The site on this bacterial glutaredoxin posed a problem of mixed chemistry. Phenylalanine, proline and valine lay close to acidic and basic side chains, so a binder had to cover a greasy surface without stranding the polar groups around it. The starting design was a helical minibinder of 83 residues.

Target sequence: MSAEVKVYSTTFCPYCVRAKSLLERKGVAFTEINLDQEAPEVKTELIQQTKHRTVPQIFINNEFIGGFDQLYALEKAGKLDELLA

Starting binder sequence: SAEAEERFIARIYARNILRIRREYSAGEMSRERVKYIMRNAAENAERVRIFRRALRLLMREGSREAVRGARLLGRALSEVLAQ

A model of the two together, with the target as the first chain:
């Protein structure tokens, strides 16, 4: 059983591409939720939940990890694989 | 390098431009929705620069689909920047 990973994104977002590329290089399956394709309320509710206004917003096993910088920091610290186990 | 990464991102953008054009042509996406997406794409100079690189990639490719996609999204970008 593998971790459930969600990435909230928009269509034209450099850091979203970077986050997805990192996950792909590690062979991690993830669900992408493109806020450009969702009702506006989805974005409003996401911001209310996480208190972050920017994308990407990344969840691992329903826990908010942050954006690309936070994902990358976990990878560099060798902790990302532990969260994904 | 930063330049190589930007080219990689621009290729992803180009693919997304073609998808949006197809959805627009199929009636699955409104003009208003395209402009909404473009407001996000125009949020800062980095995003605009990468987007313009993607438009150039499509124009150089020159296929009918690529040119139509670049024209649709290029016009939308210009409209958003003019506001």
């Amino acid at each position: 059983m593998s971790a459930e990973v969600k990435v909230y994104s928009t269509t034209f977002c450099p850091y979203c591409v970077r986050a997805k590329s990192l996950l792909e290089r590690k062979g991690v399956a993830f669900t992408e939720i493109n806020l450009d394709q969702e009702a506006p309320e989805v974005k409003t509710e996401l911001i209310q939940q996480t208190k972050h206004r920017t994308v990407p917003q990344i969840f691992i096993n329903n826990e908010f990890i942050g954006g690309f910088d936070q994902l990358y920091a976990l990878e560099k610290a060798g902790k990302l694989d532990e969260l994904l186990a | 390098s930063a330049e190589a990464e930007e080219r990689f991102i621009a290729r992803i953008y180009a693919r997304n431009i073609l998808r949006i054009r197809r959805e627009y042509s199929a009636g699955e996406m409104s003009r208003e929705r395209v402009k909404y997406i473009m407001r996000n794409a125009a949020e800062n100079a980095e995003r605009v620069r990468i987007f313009r690189r993607a438009l150039r990639l499509l124009m150089r490719e020159g296929s009918r689909e690529a040119v139509r996609g670049a024209r649709l999204l290029g016009r939308a970008l210009s409209e958003v920047l003019a506001q």

The structures and binding effects described here came from a prediction model, so they are presumably sensible estimates, but none was measured. Each step made one swap in the template, meaning the best design up to that point, and was compared with it.

At the outset, the binder's first three helices surrounded the target's loop residue F12 and covered the neighboring P14 and V17. Binder E5 and E46 formed salt bridges with target R18, while binder R33 and N40 made hydrogen bonds around target D36.

## Step 1: position 8

F8R, in the first helix, made predicted binding stronger. The phenylalanine had rested against target V17, whereas the arginine only grazed V17 and S21. Farther away, binder Y36 settled against target D36 and P40, and binder N40 reached target T10, although binder N16 lost its hydrogen bond to the backbone of target T11.

A flexible, charged side chain may suit this edge of the site better than a ring, but the gain could also have come from the changes along the second helix. This design became the template.

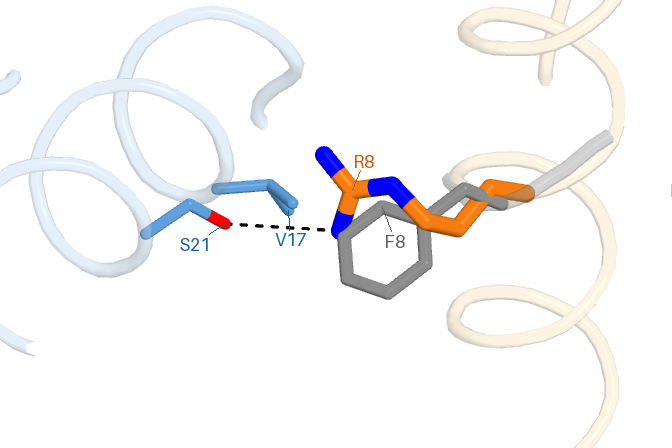
F8R beside target V17 and S21, with the old side chain in gray, the new one in orange and target residues in blue. The close-ups each come from a single predicted structure, whose polar contacts are dashed; the discussion ignores those that don't recur across predictions.

## Step 2: position 9

With I9K, predicted affinity decreased sharply. This first-helix isoleucine had covered target P14 and V17, and the lysine held on to P14 alone. Although binder Y13 gained contact with P14, binder E46 lost its salt bridge to target R18, and binder R47 let go of target C13 and the backbone of V55.

A charge was probably costly on this nonpolar patch, especially a positive one close to R18. The template kept I9.

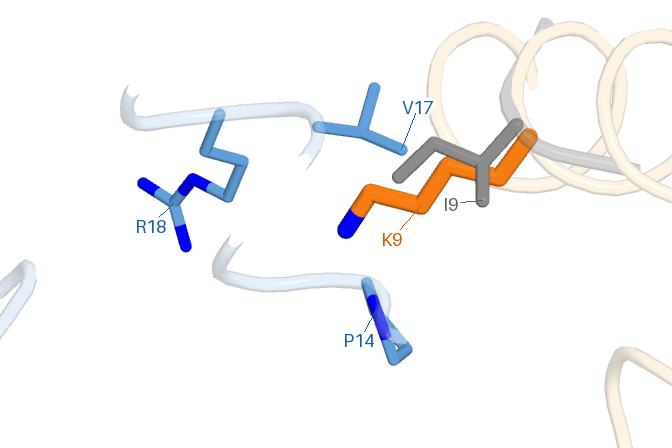
I9K with target P14, V17 and R18.

## Step 3: position 31

R31Y left predicted binding about the same. Neither side chain at this second-helix position made steady contact with the target, which probably explained the indifference. Elsewhere, binder M38 gained contact with target F12 while binder I12 lost it with target V17. The swap was not kept.

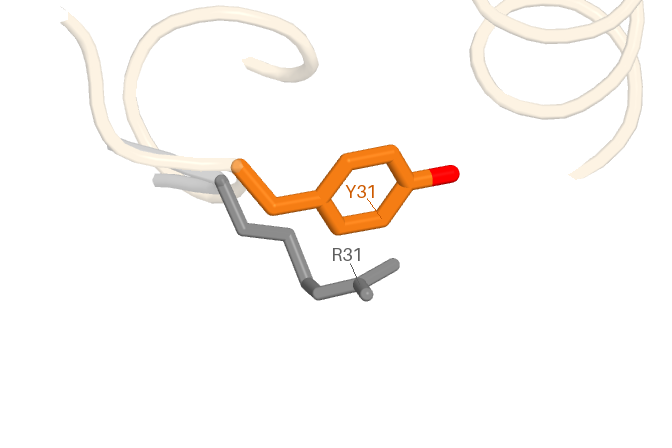
R31Y, with no target residue near enough to be drawn.

## Step 4: position 37

I37T made no appreciable difference to predicted affinity. Threonine lay against target F12 and D36 just as isoleucine had, and binder R33 picked up a contact with target Q37. Both side chains branch next to the backbone, and the smaller, more polar one seemed adequate where the second helix met both a ring and an acid. I37 stayed in the template.

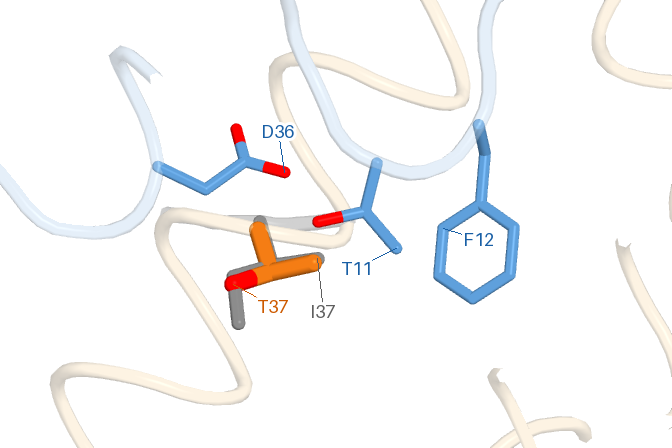
I37T with target T11, F12 and D36.

## Step 5: position 36

The Y36T design was expected to be a weaker binder. From the second helix, the tyrosine had leaned on target D36 and P40, but threonine made no lasting contact. Binder R33 also lost its hydrogen bond to the backbone of target E38, and binder N40 lost both its contact with target T10 and its hydrogen bond to target K43.

The short side chain probably could not span the gap, leaving nearby polar contacts less well supported. The tyrosine was retained.

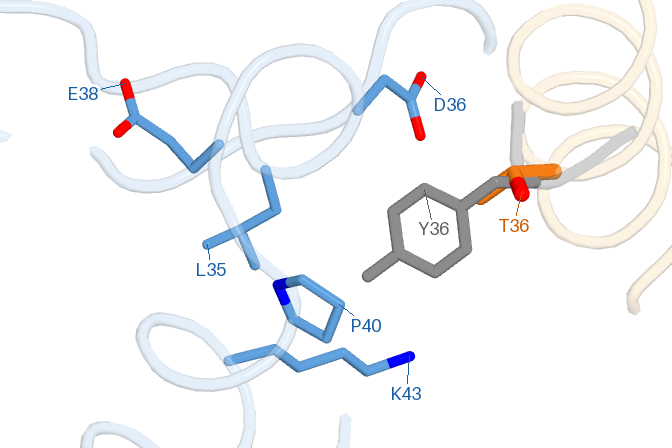
Y36T with target L35, D36, E38, P40 and K43.

## Step 6: position 42

After A42R, the design ranked about level with the template. The arginine, like the alanine before it in the second helix, found no steady partner on the target, so the added charge apparently had little to act on. Binder R47 lost its hydrogen bond to the backbone of target V55 without evident cost. The template did not change.

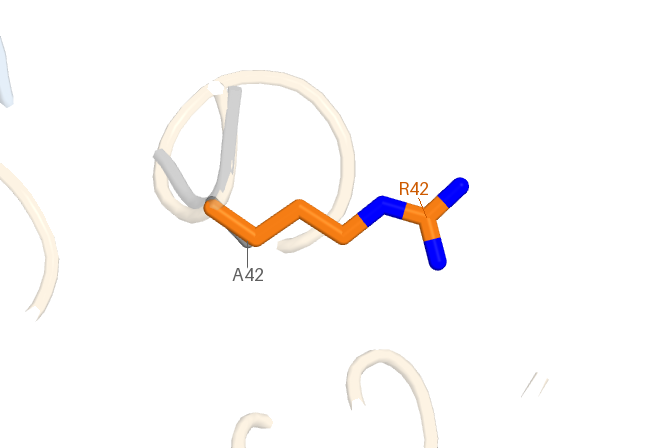
A42R, with no target residue within drawing range.

## Step 7: position 46

Predicted binding held steady with E46F. The glutamate, in the third helix, had touched target P14 and paired with target R18. Phenylalanine preserved the P14 contact but could not form the salt bridge, and binder E5 also stopped packing against R18.

Exposed salt bridges often contribute little because water competes for both charges. That may have applied here, or the ring may have made up the loss against the proline. The swap was set aside.

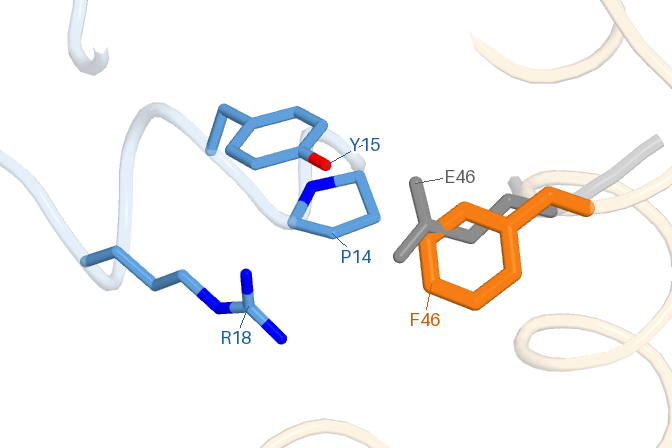
E46F with target P14, Y15 and R18.

## Step 8: position 36

Y36D weakened predicted binding. The aspartate gave up the tyrosine's contacts with target D36 and P40 and made no steady ones of its own. Binder N40 again lost target T10 and K43, and the salt bridge from binder E43 to target K43 disappeared, while binder N16 regained its hydrogen bond to the backbone of target T11.

Repulsion from the target's acidic residues may have contributed, but neutral threonine had also fared worse. Loss of the ring's reach and surface was therefore the simpler explanation for both results. Binder Y36 remained.

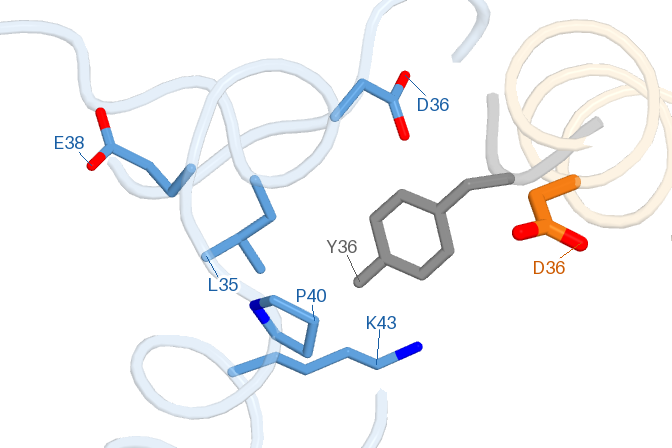
Y36D with target L35, D36, E38, P40 and K43.

## Step 9: position 20

I20H ranked far worse in predicted binding. Isoleucine had formed part of the first helix's wall around target F12. Histidine touched both F12 and T11, but contacts shifted along the whole helix. Binder I9 left target V17 and met Y15, binder I12 met target P14, and binder Y13 lost its hydrogen bond to the F12 backbone. Binder E5 no longer packed against target R18, while binder R8 came close to that like charge.

A flat, polar ring seemed to fit this wall poorly enough to disturb the pose. The template kept I20.

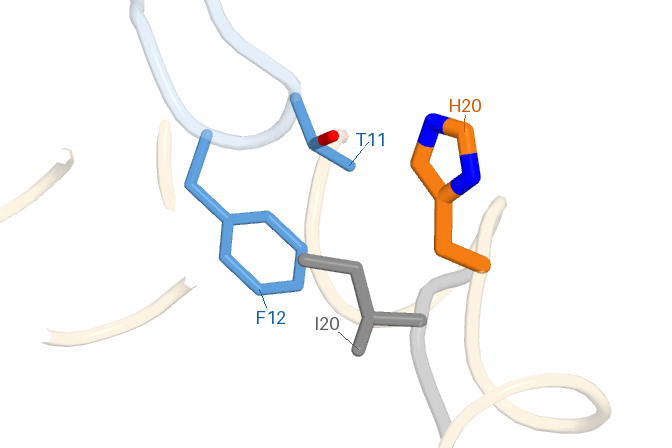
I20H with target T11 and F12, the old binder laid onto the new pose.

## Step 10: position 40

N40Q caused a large decrease in predicted affinity. The asparagine, in the second helix, had sat against target T10 and hydrogen-bonded to target D36 and K43. Glutamine only brushed these residues. Binder Y36 came off target D36 and P40, and binder E43 lost its salt bridge to target K43. New hydrogen bonds from binder N16, Y36 and R47, to the target's T11 backbone, K43 and F12 backbone respectively, did not make up for this.

Both side chains end in an amide, so the extra methylene probably put that group out of register with its partners. N40 stayed.

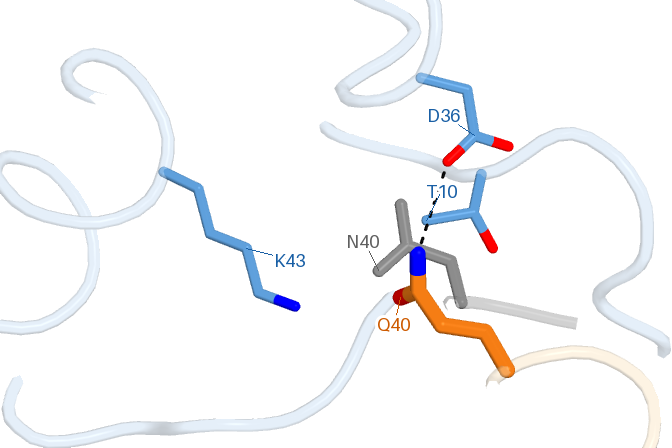
N40Q with target T10, D36 and K43.

## Step 11: position 47

The R47V design was expected to bind about as well as the template. In the third helix, arginine had contacted target C13 and P14 and hydrogen-bonded to the backbone of V55, whereas valine nestled against F12 and P14. Binder N16 recovered its hydrogen bond to target T11, binder Y13 lost its bond to the F12 backbone, and binder N40 lost touch with target T10.

Compact nonpolar packing apparently served as well as the long, charged side chain. The swap was not adopted.

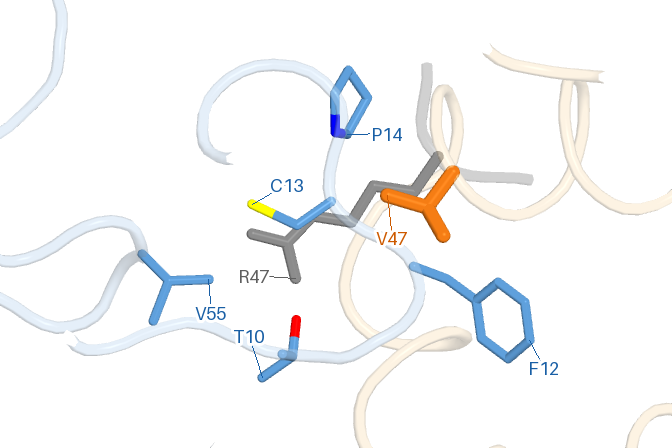
R47V with target T10, F12, C13, P14 and V55.

## Step 12: position 37

I37A left predicted affinity essentially unchanged. Alanine still touched target D36 but no longer reached F12. Together with the threonine result, this suggested that bulk here mattered little, perhaps because other binder residues already enclosed the ring. The template again kept I37.

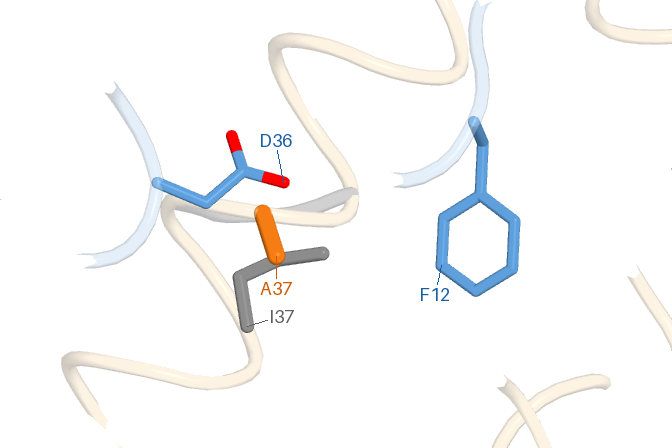
I37A with target F12 and D36.

## Step 13: position 13

Predicted affinity increased with Y13F. This first-helix tyrosine had packed against target F12 and hydrogen-bonded to the backbone of F12 and C13. Phenylalanine gave up those bonds and lay against F12, C13 and P14. Binder M38 also came into contact with target F12, while binder R47 lost its hydrogen bond to the backbone of target V55.

A buried hydroxyl has to shed its water and constrains where the ring can sit. Removing it probably allowed a closer nonpolar fit that outweighed the lost bonds. The design, now carrying F8R+Y13F, became the template.

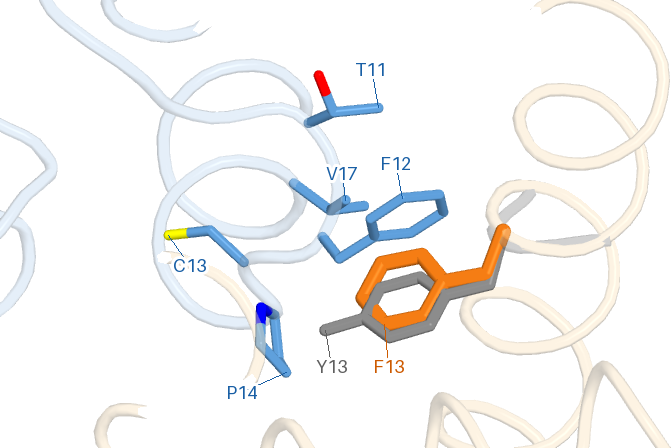
Y13F with target T11, F12, C13, P14 and V17.

## Step 14: position 16

With N16Q, predicted binding was neither stronger nor weaker to any real extent. Both amides lay against target T11 and F12 from the first helix. Lengthening was probably tolerated here, unlike at position 40, because the template's N16 had no steady hydrogen bond to the target to keep aligned. The asparagine was kept.

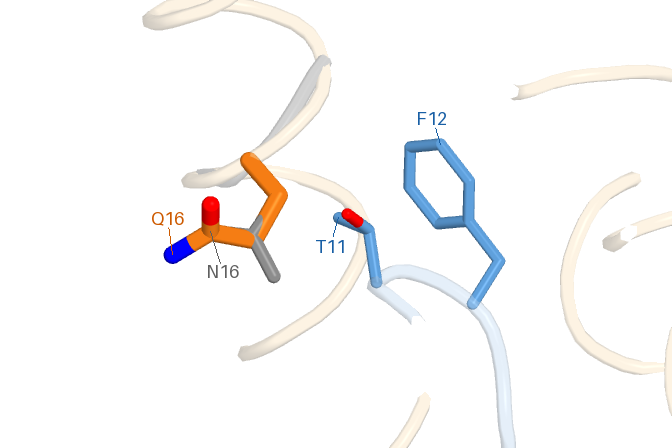
N16Q with target T11 and F12.

## Step 15: position 38

M38L ranked on a par with the template. Methionine had reached target F12 from the second helix, while the shorter leucine made no steady contact. The methionine's contribution was therefore probably marginal, and the template was left as it was.

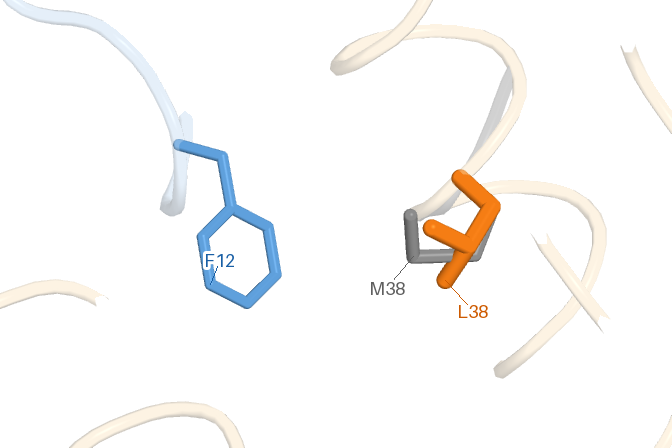
M38L with target F12.

## Step 16: position 57

L57E had little effect on predicted affinity. Neither leucine nor glutamate at this third-helix position engaged the target steadily, so even a change from greasy to charged seemed not to register at the interface. The swap was not carried forward.

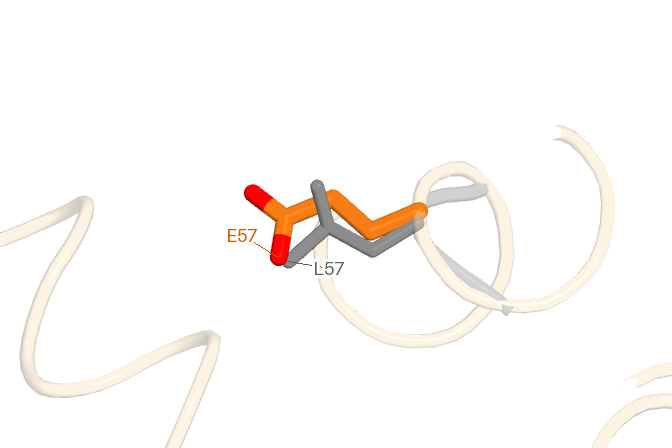
L57E, with no target residue close enough to appear.

## The resulting design

The best design overall was the one from step 13, carrying F8R+Y13F. It was expected to be a much stronger binder than the starting design, and its interface was predicted with confidence. In this model, binder R8 formed a hydrogen bond with target S21.

Final binder sequence: SAEAEERRIARIFARNILRIRREYSAGEMSRERVKYIMRNAAENAERVRIFRRALRLLMREGSREAVRGARLLGRALSEVLAQ

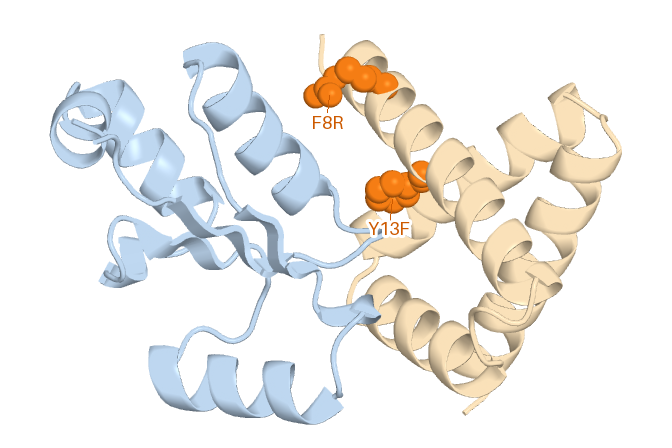
The whole final complex, with the target in pale blue, the binder in pale orange and the side chains changed by F8R+Y13F as orange spheres.

## What the target wanted

The predictions favored a nonpolar cover over target F12, P14 and V17. Binder I9, F13 and I20 were central to it, with phenylalanine preferred to tyrosine at 13. Binder I17, A41, I50 and F51 also lined this patch but were never varied. At the edge near target S21, arginine at binder position 8 did better than phenylalanine.

On the polar side, the predictions favored asparagine at binder position 40, sized to meet target D36 and K43, and a large side chain such as tyrosine at 36 to reach target P40. Binder positions 16, 37, 38, 46 and 47 tolerated the swaps tried, as did the noncontacting positions 31, 42 and 57, though none brought a clear gain.

The changes to avoid, by these predictions, were a positive charge at binder position 9, a polar ring at 20, a longer amide at 40 and a short side chain at 36.